Antibody variants against a Corynebacterium YchJ-like protein

The surface this antibody covers is a stretch of beta strands and neighbouring loops, where positively charged side chains lie among histidines and aromatic rings. It belongs to our target, a YchJ-like middle NTF2-like domain-containing protein from Corynebacterium. The structures and outcomes here are all predictions, with no affinity measurements behind them.

The target sequence is: MSNQVTACPCMTSLPFHECCQPLINFSKIAPTATALMRSRFTAFAIGNPQYLAATWHPLTRPTDLELDPALVWTRLIVHDSTQGGLLDTEGTVDFTACYEFEGSRGKHHERSHFTRVEGLWTYVNGIVT

The starting antibody Fv is: VH: QVQLVQSGAEVKKPGSSVKVSCKASGYTFTSYDIHWVRQAPGQGLEWMGEIMPGNDDTDYNQRFKGRVTITADESTSTAYMELSSLRSEDTAVYYCAREDRTISFYLEIWGQGTLVTVSS VL: DIVMTQTPLSLSVTPGQPASISCRSSQSLVGRDGEQPLHWYLQKPGQSPQLLIYEASKRFSGVPDRFSGSGSGTDFTLKISRVEAEDVGVYYCMQDKVLPLTFGQGTKLEIK

Numbering runs sequentially along each chain. Antibody residues are always marked heavy or light, and unmarked residues belong to the target.

At the start, heavy Asp33 forms a salt bridge with Arg75, heavy Glu50 with Arg105, and heavy Glu99 with Arg105 and Lys107. Heavy Phe105 lies across Arg105, Gly106 and Lys107. We compare each variant with the best design so far, the incumbent.

We begin in CDR-H3 with heavy E99S, and predicted affinity is lower. Serine has neither the charge nor the reach to replace glutamate's salt bridges to Arg105 and Lys107. The variant cannot be placed reliably on the target, which suggests that this acid helps anchor the complex.

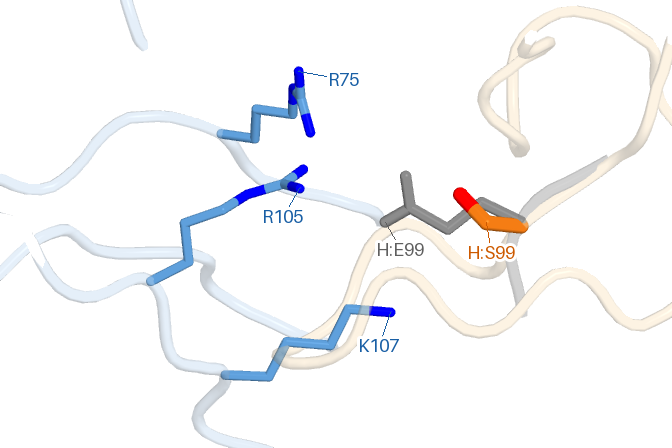
Heavy E99S is overlaid on the incumbent's pose, with the old side chain gray, the new one orange, and target Arg75, Arg105 and Lys107 blue. Each close-up shows one of several predicted models, with close polar atoms joined by dashes; a bond that most other predictions lack is treated as absent in the text.

Heavy D59F, in CDR-H2, is predicted to be neutral. Trading an acid for an aromatic ring is a big chemical change, but in this background neither holds a lasting contact with the target.

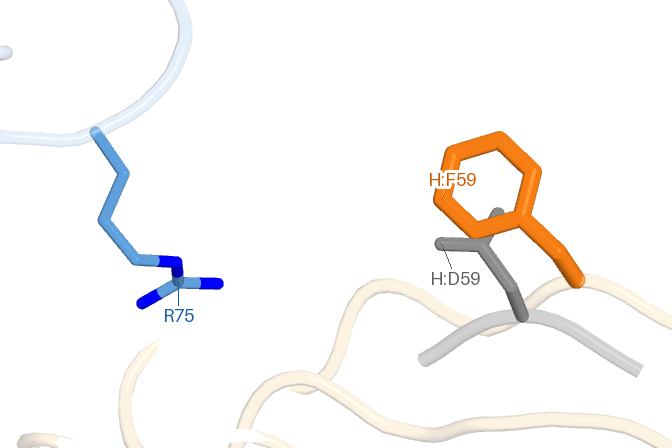
Heavy D59F is shown with target Arg75.

Light D33E, in CDR-L1, scores level with the incumbent. Aspartate only grazes Tyr99 and Lys107, and the longer glutamate keeps the charge while merely brushing Tyr99.

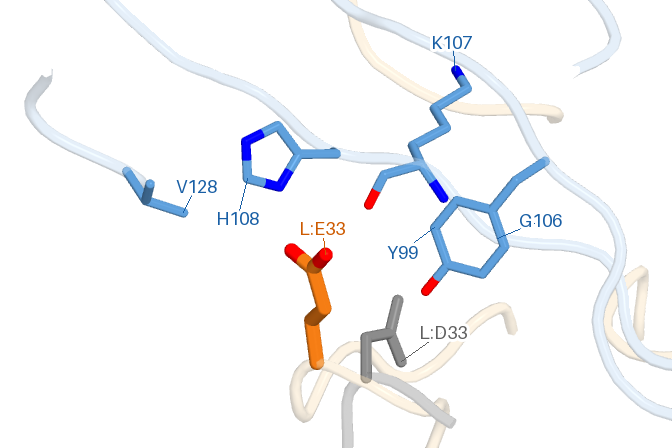
Light D33E appears with target Tyr99, Lys107 and nearby residues.

With heavy D100N + heavy S104F, both in CDR-H3, predicted affinity is essentially unchanged. Both positions lose their backbone hydrogen bonds to Lys107, and heavy Glu50 parts from Arg105. Other contacts may compensate: light Glu35 forms a salt bridge with Lys107, light Asp33 bonds to that lysine's backbone, and heavy Phe105 reaches Cys98.

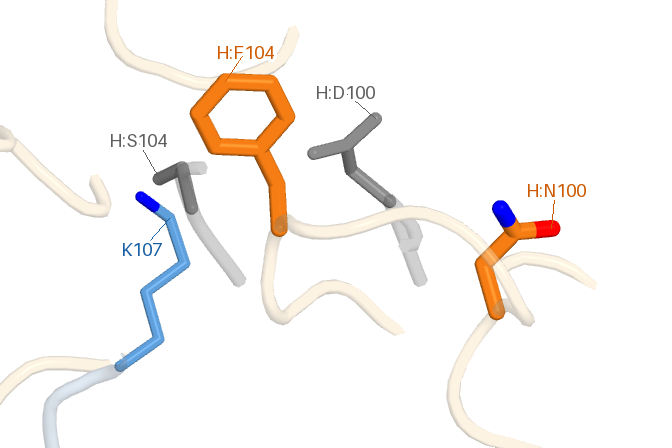
Heavy D100N + heavy S104F is shown with target Lys107.

Heavy T102R, in the same loop, is predicted to make no real difference. Threonine rests against His79, and arginine does likewise without finding a partner for its charge.

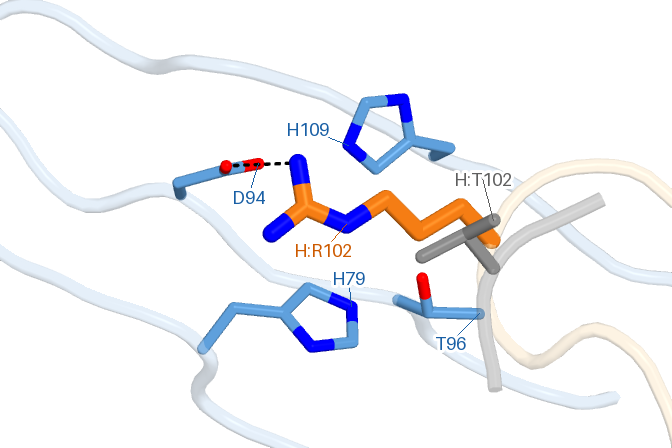
Heavy T102R appears with target His79, Asp94, Thr96 and His109.

Heavy T102L also scores about the same as the incumbent. Leucine keeps the His79 contact, so this packing seems to accept polar, charged and hydrophobic side chains alike.

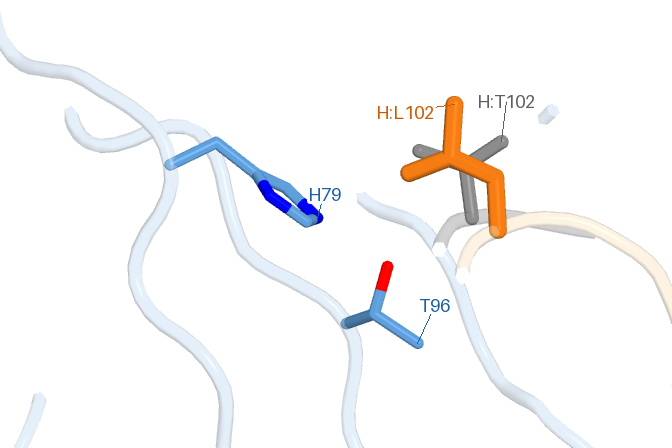
Heavy T102L is shown with target His79 and Thr96.

Light R32I, in CDR-L1, is predicted to be neutral. Arginine lies against Leu71, Tyr99 and Phe101. The shorter isoleucine gives up Leu71 but keeps both rings, while heavy Phe105 picks up Cys98. The position probably supplies packing more than charge.

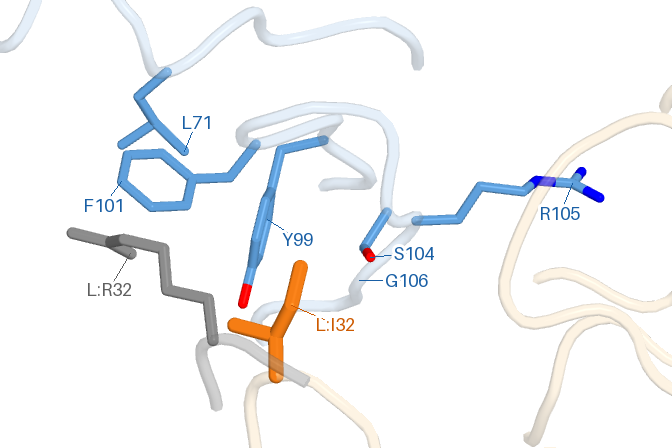
Light R32I appears with target Leu71, Tyr99, Phe101 and their neighbours.

With heavy N55F + heavy F105D, the modelled interface deteriorates, and no dependable binding arrangement emerges. Heavy Asn55, in CDR-H2, only skims Met11, whereas heavy Phe105 covers the strand from Arg105 to Lys107. Losing that ring is the likelier cause, even with an acid offered to a basic patch, but we cannot separate the mutations.

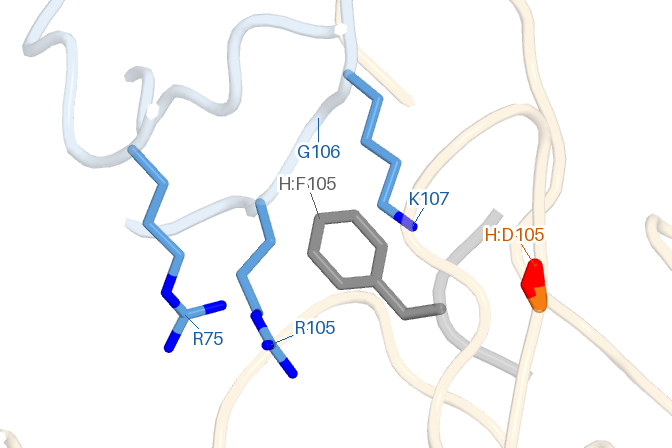
Heavy F105D is overlaid on the incumbent's pose with target Arg75, Arg105, Gly106 and Lys107.

With heavy M52F + light L99W, the modelled interface improves. In CDR-H2, methionine contacts Arg75, while phenylalanine also reaches the hydrophobic Met11 and Ile77. In CDR-L3, tryptophan keeps leucine's contact with Arg105 and adds Glu100. Broader packing plausibly explains the gain, though neither ring can claim it alone. This variant replaces the starting design as the incumbent.

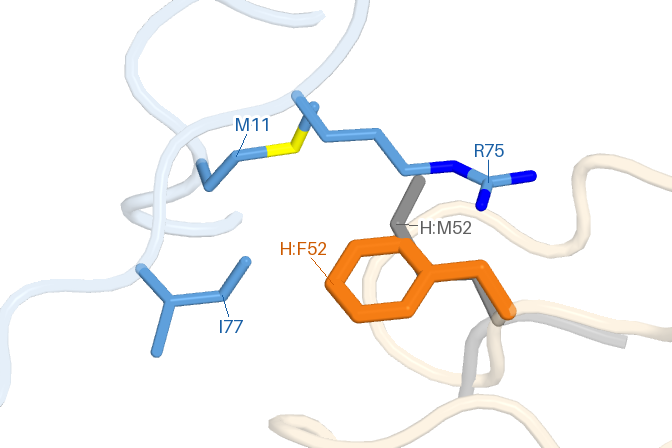
Heavy M52F is shown with target Met11, Arg75 and Ile77.

Light P37R, in CDR-L1, scores far above the incumbent. Proline makes no stable target contact, but arginine is long enough to donate a hydrogen bond to the backbone of Arg105. A positive side chain can thus suit a basic surface when it finds a carbonyl oxygen.

The surroundings shift too, and may contribute. Arg105 gains a salt bridge with heavy Asp59 and loses the one with heavy Glu99, heavy Thr102 meets His109, and light Trp99 leaves Glu100. We carry this mutation forward.

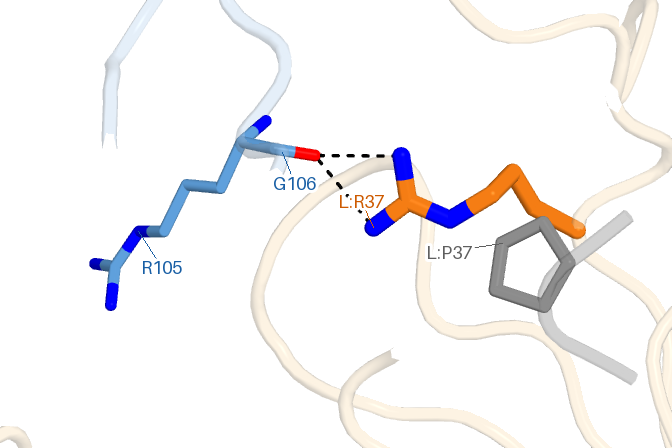
Light P37R appears with target Arg105 and Gly106.

For heavy S104Q + light D96Q, predicted affinity is much lower. The heavy position loses its backbone hydrogen bond to Lys107, while the light position, in CDR-L3, only grazes Arg105 before and after. Light Arg37 loses its backbone partner, Arg105 switches from heavy Asp59 back to heavy Glu99, and light Trp99 returns to Glu100. Either mutation, or both, may be undoing the arrangement around Arg105.

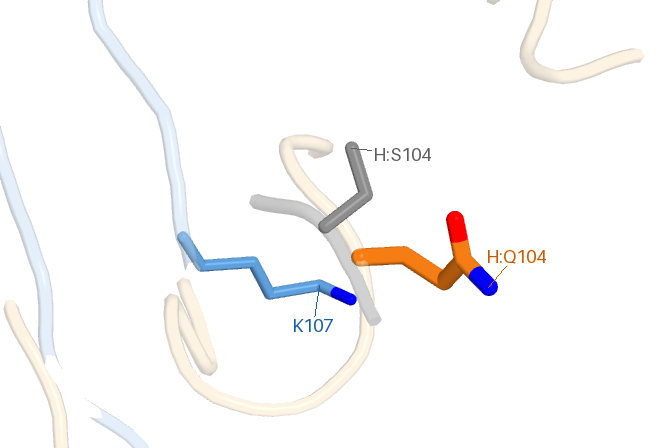
Heavy S104Q is shown with target Lys107.

Heavy I103H + light R37Y is predicted to be strongly deleterious. In CDR-H3, isoleucine's faint contact with Lys107 gives way to histidine packing against Thr129. Tyrosine only skims Arg105 through Lys107 and lacks arginine's hydrogen bond to the backbone, a likely cost that is not tested alone. Heavy Thr102 also leaves His79, and a new salt bridge from light Arg32 to Asp68 does not rescue the variant.

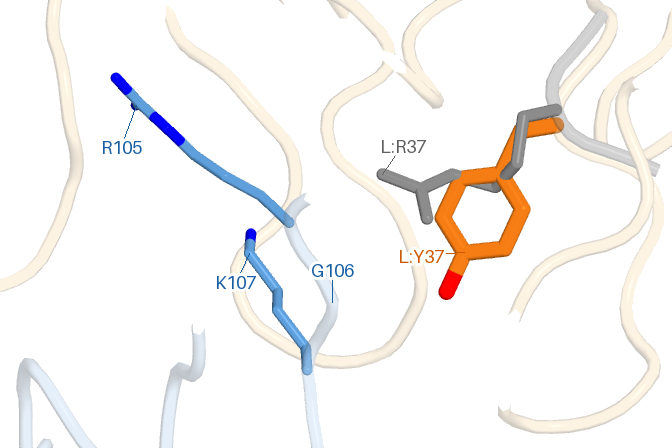
Light R37Y appears with target Arg105, Gly106 and Lys107.

Heavy F105R + light K97N scores below the incumbent. Of the ring's packing partners, arginine keeps only Lys107, and its charge sits close to Arg75, Arg105 and Lys107. Heavy Ser104 also loses its bond to Lys107. In CDR-L3, asparagine keeps lysine's main-chain bond to Arg105 and replaces packing against target Ser104 with hydrogen bonding. Repulsion and lost aromatic packing seem the likelier causes, though the light mutation may share the blame.

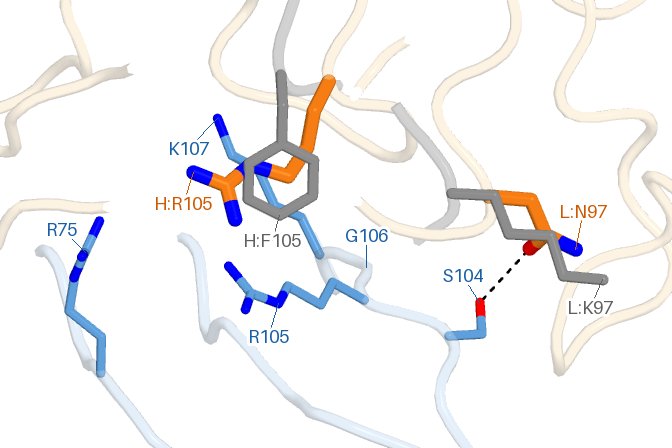
Heavy F105R + light K97N is shown with target Arg75 and Ser104 through Lys107.

With light K97R alone, the modelled interface deteriorates sharply. Arginine hydrogen bonds to target Ser104, but loses lysine's packing there and the main-chain pairing with Arg105. Heavy Thr102 also leaves His79 and His109, although heavy Arg101 gains bonds to Asp94 and Thr96. Even a swap that conserves charge can apparently upset how the backbones meet.

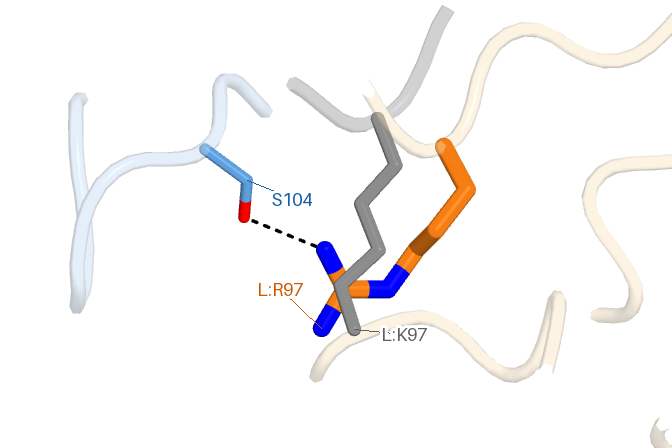
Light K97R appears with target Ser104.

Heavy R101N, in CDR-H3, is predicted to be beneficial. Arginine packs against and hydrogen bonds to His79, with its backbone bonded to Lys107. With asparagine, the backbone bonds to His79 and Thr96 instead. Heavy Thr102 exchanges its His79 packing for a backbone bond to Thr96, and heavy Ile103 settles against His109. The smaller residue may let the loop lie better along the strands. This variant becomes the incumbent.

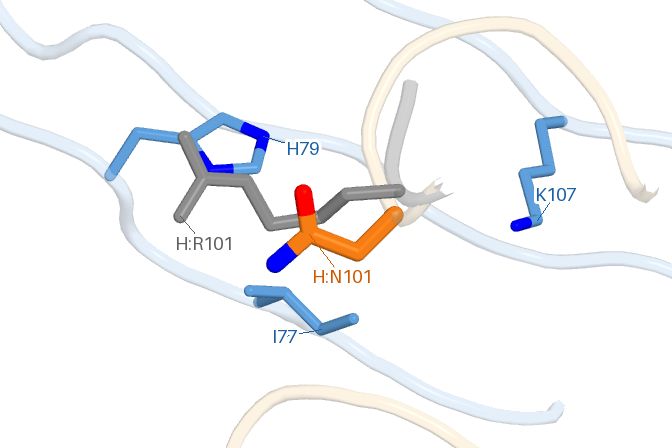
Heavy R101N is shown with target Ile77, His79 and Lys107.

Heavy T102S + light D33Q gives lower predicted affinity. Serine, lacking threonine's methyl group, loses the His109 packing and the Thr96 bond and only brushes Lys107. Heavy Ile103 leaves His109 as well. Glutamine turns aspartate's marginal contacts into hydrogen bonds with Tyr99 and the Lys107 backbone, but the losses in CDR-H3 appear to outweigh them.

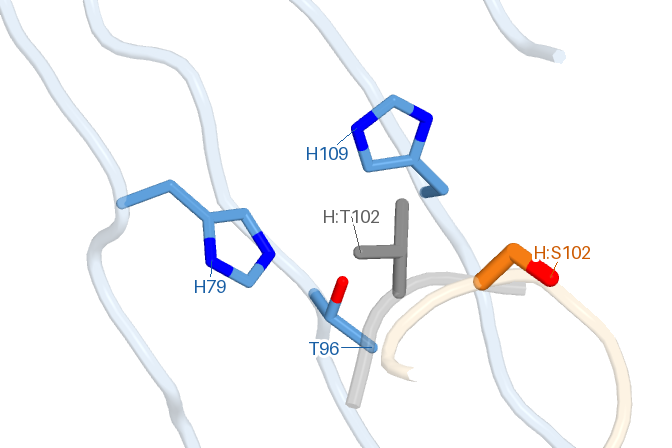
Heavy T102S appears with target His79, Thr96 and His109.

Heavy E99R + heavy F105I scores far below the incumbent. One mutation puts a positive charge where glutamate pairs with Lys107, and the other removes the ring covering that strand. Both are plausible causes, but the variant's placement is too uncertain for us to describe new contacts.

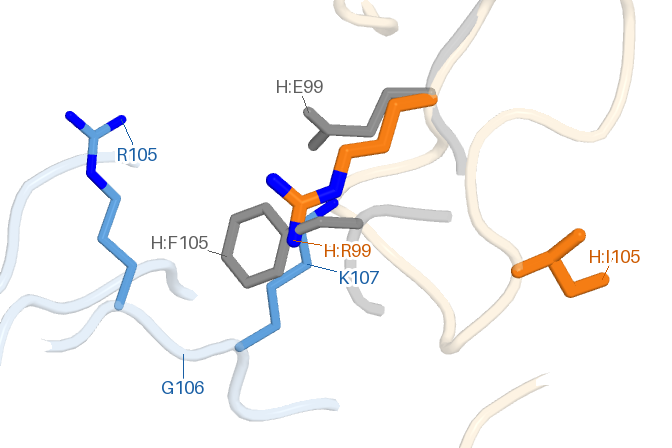
Heavy E99R + heavy F105I is overlaid on the incumbent's pose with target Arg105, Gly106 and Lys107.

The best design overall therefore carries heavy M52F + heavy R101N + light P37R + light L99W. It scores far above the start, and its interface is modelled with confidence.

Its sequence is: VH: QVQLVQSGAEVKKPGSSVKVSCKASGYTFTSYDIHWVRQAPGQGLEWMGEIFPGNDDTDYNQRFKGRVTITADESTSTAYMELSSLRSEDTAVYYCAREDNTISFYLEIWGQGTLVTVSS VL: DIVMTQTPLSLSVTPGQPASISCRSSQSLVGRDGEQRLHWYLQKPGQSPQLLIYEASKRFSGVPDRFSGSGSGTDFTLKISRVEAEDVGVYYCMQDKVWPLTFGQGTKLEIK

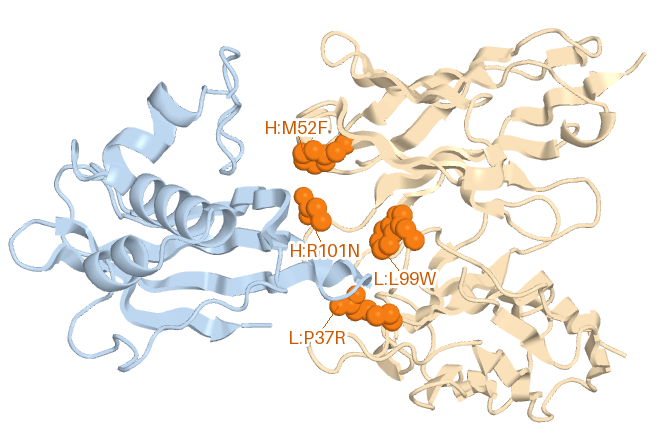
The whole final complex shows the target in pale blue, the antibody in pale orange, and side chains that differ from the start as orange spheres.

So what does this target want? The predictions favor acids facing its basic residues: heavy Asp33 and heavy Asp57 at Arg75, heavy Asp59 at Arg105, and heavy Glu99 at Lys107. They favor aromatic packing from heavy Phe105 across Arg105 to Lys107, and from the jointly tested heavy Phe52 and light Trp99.

They also favor hydrogen bonds involving backbone. Light Arg37 supplies a long donor to the Arg105 main chain, light Lys97 pairs with it backbone to backbone, and heavy Ser104 holds Lys107 through its own backbone. A compact heavy Asn101 meets His79 and Thr96, with the branched heavy Thr102 and heavy Ile103 against His109.

The predictions argue against removing or reversing the charge of heavy Glu99, replacing heavy Phe105 with a charged residue, or disturbing the backbone bonds to Arg105, even through a swap as mild as lysine to arginine.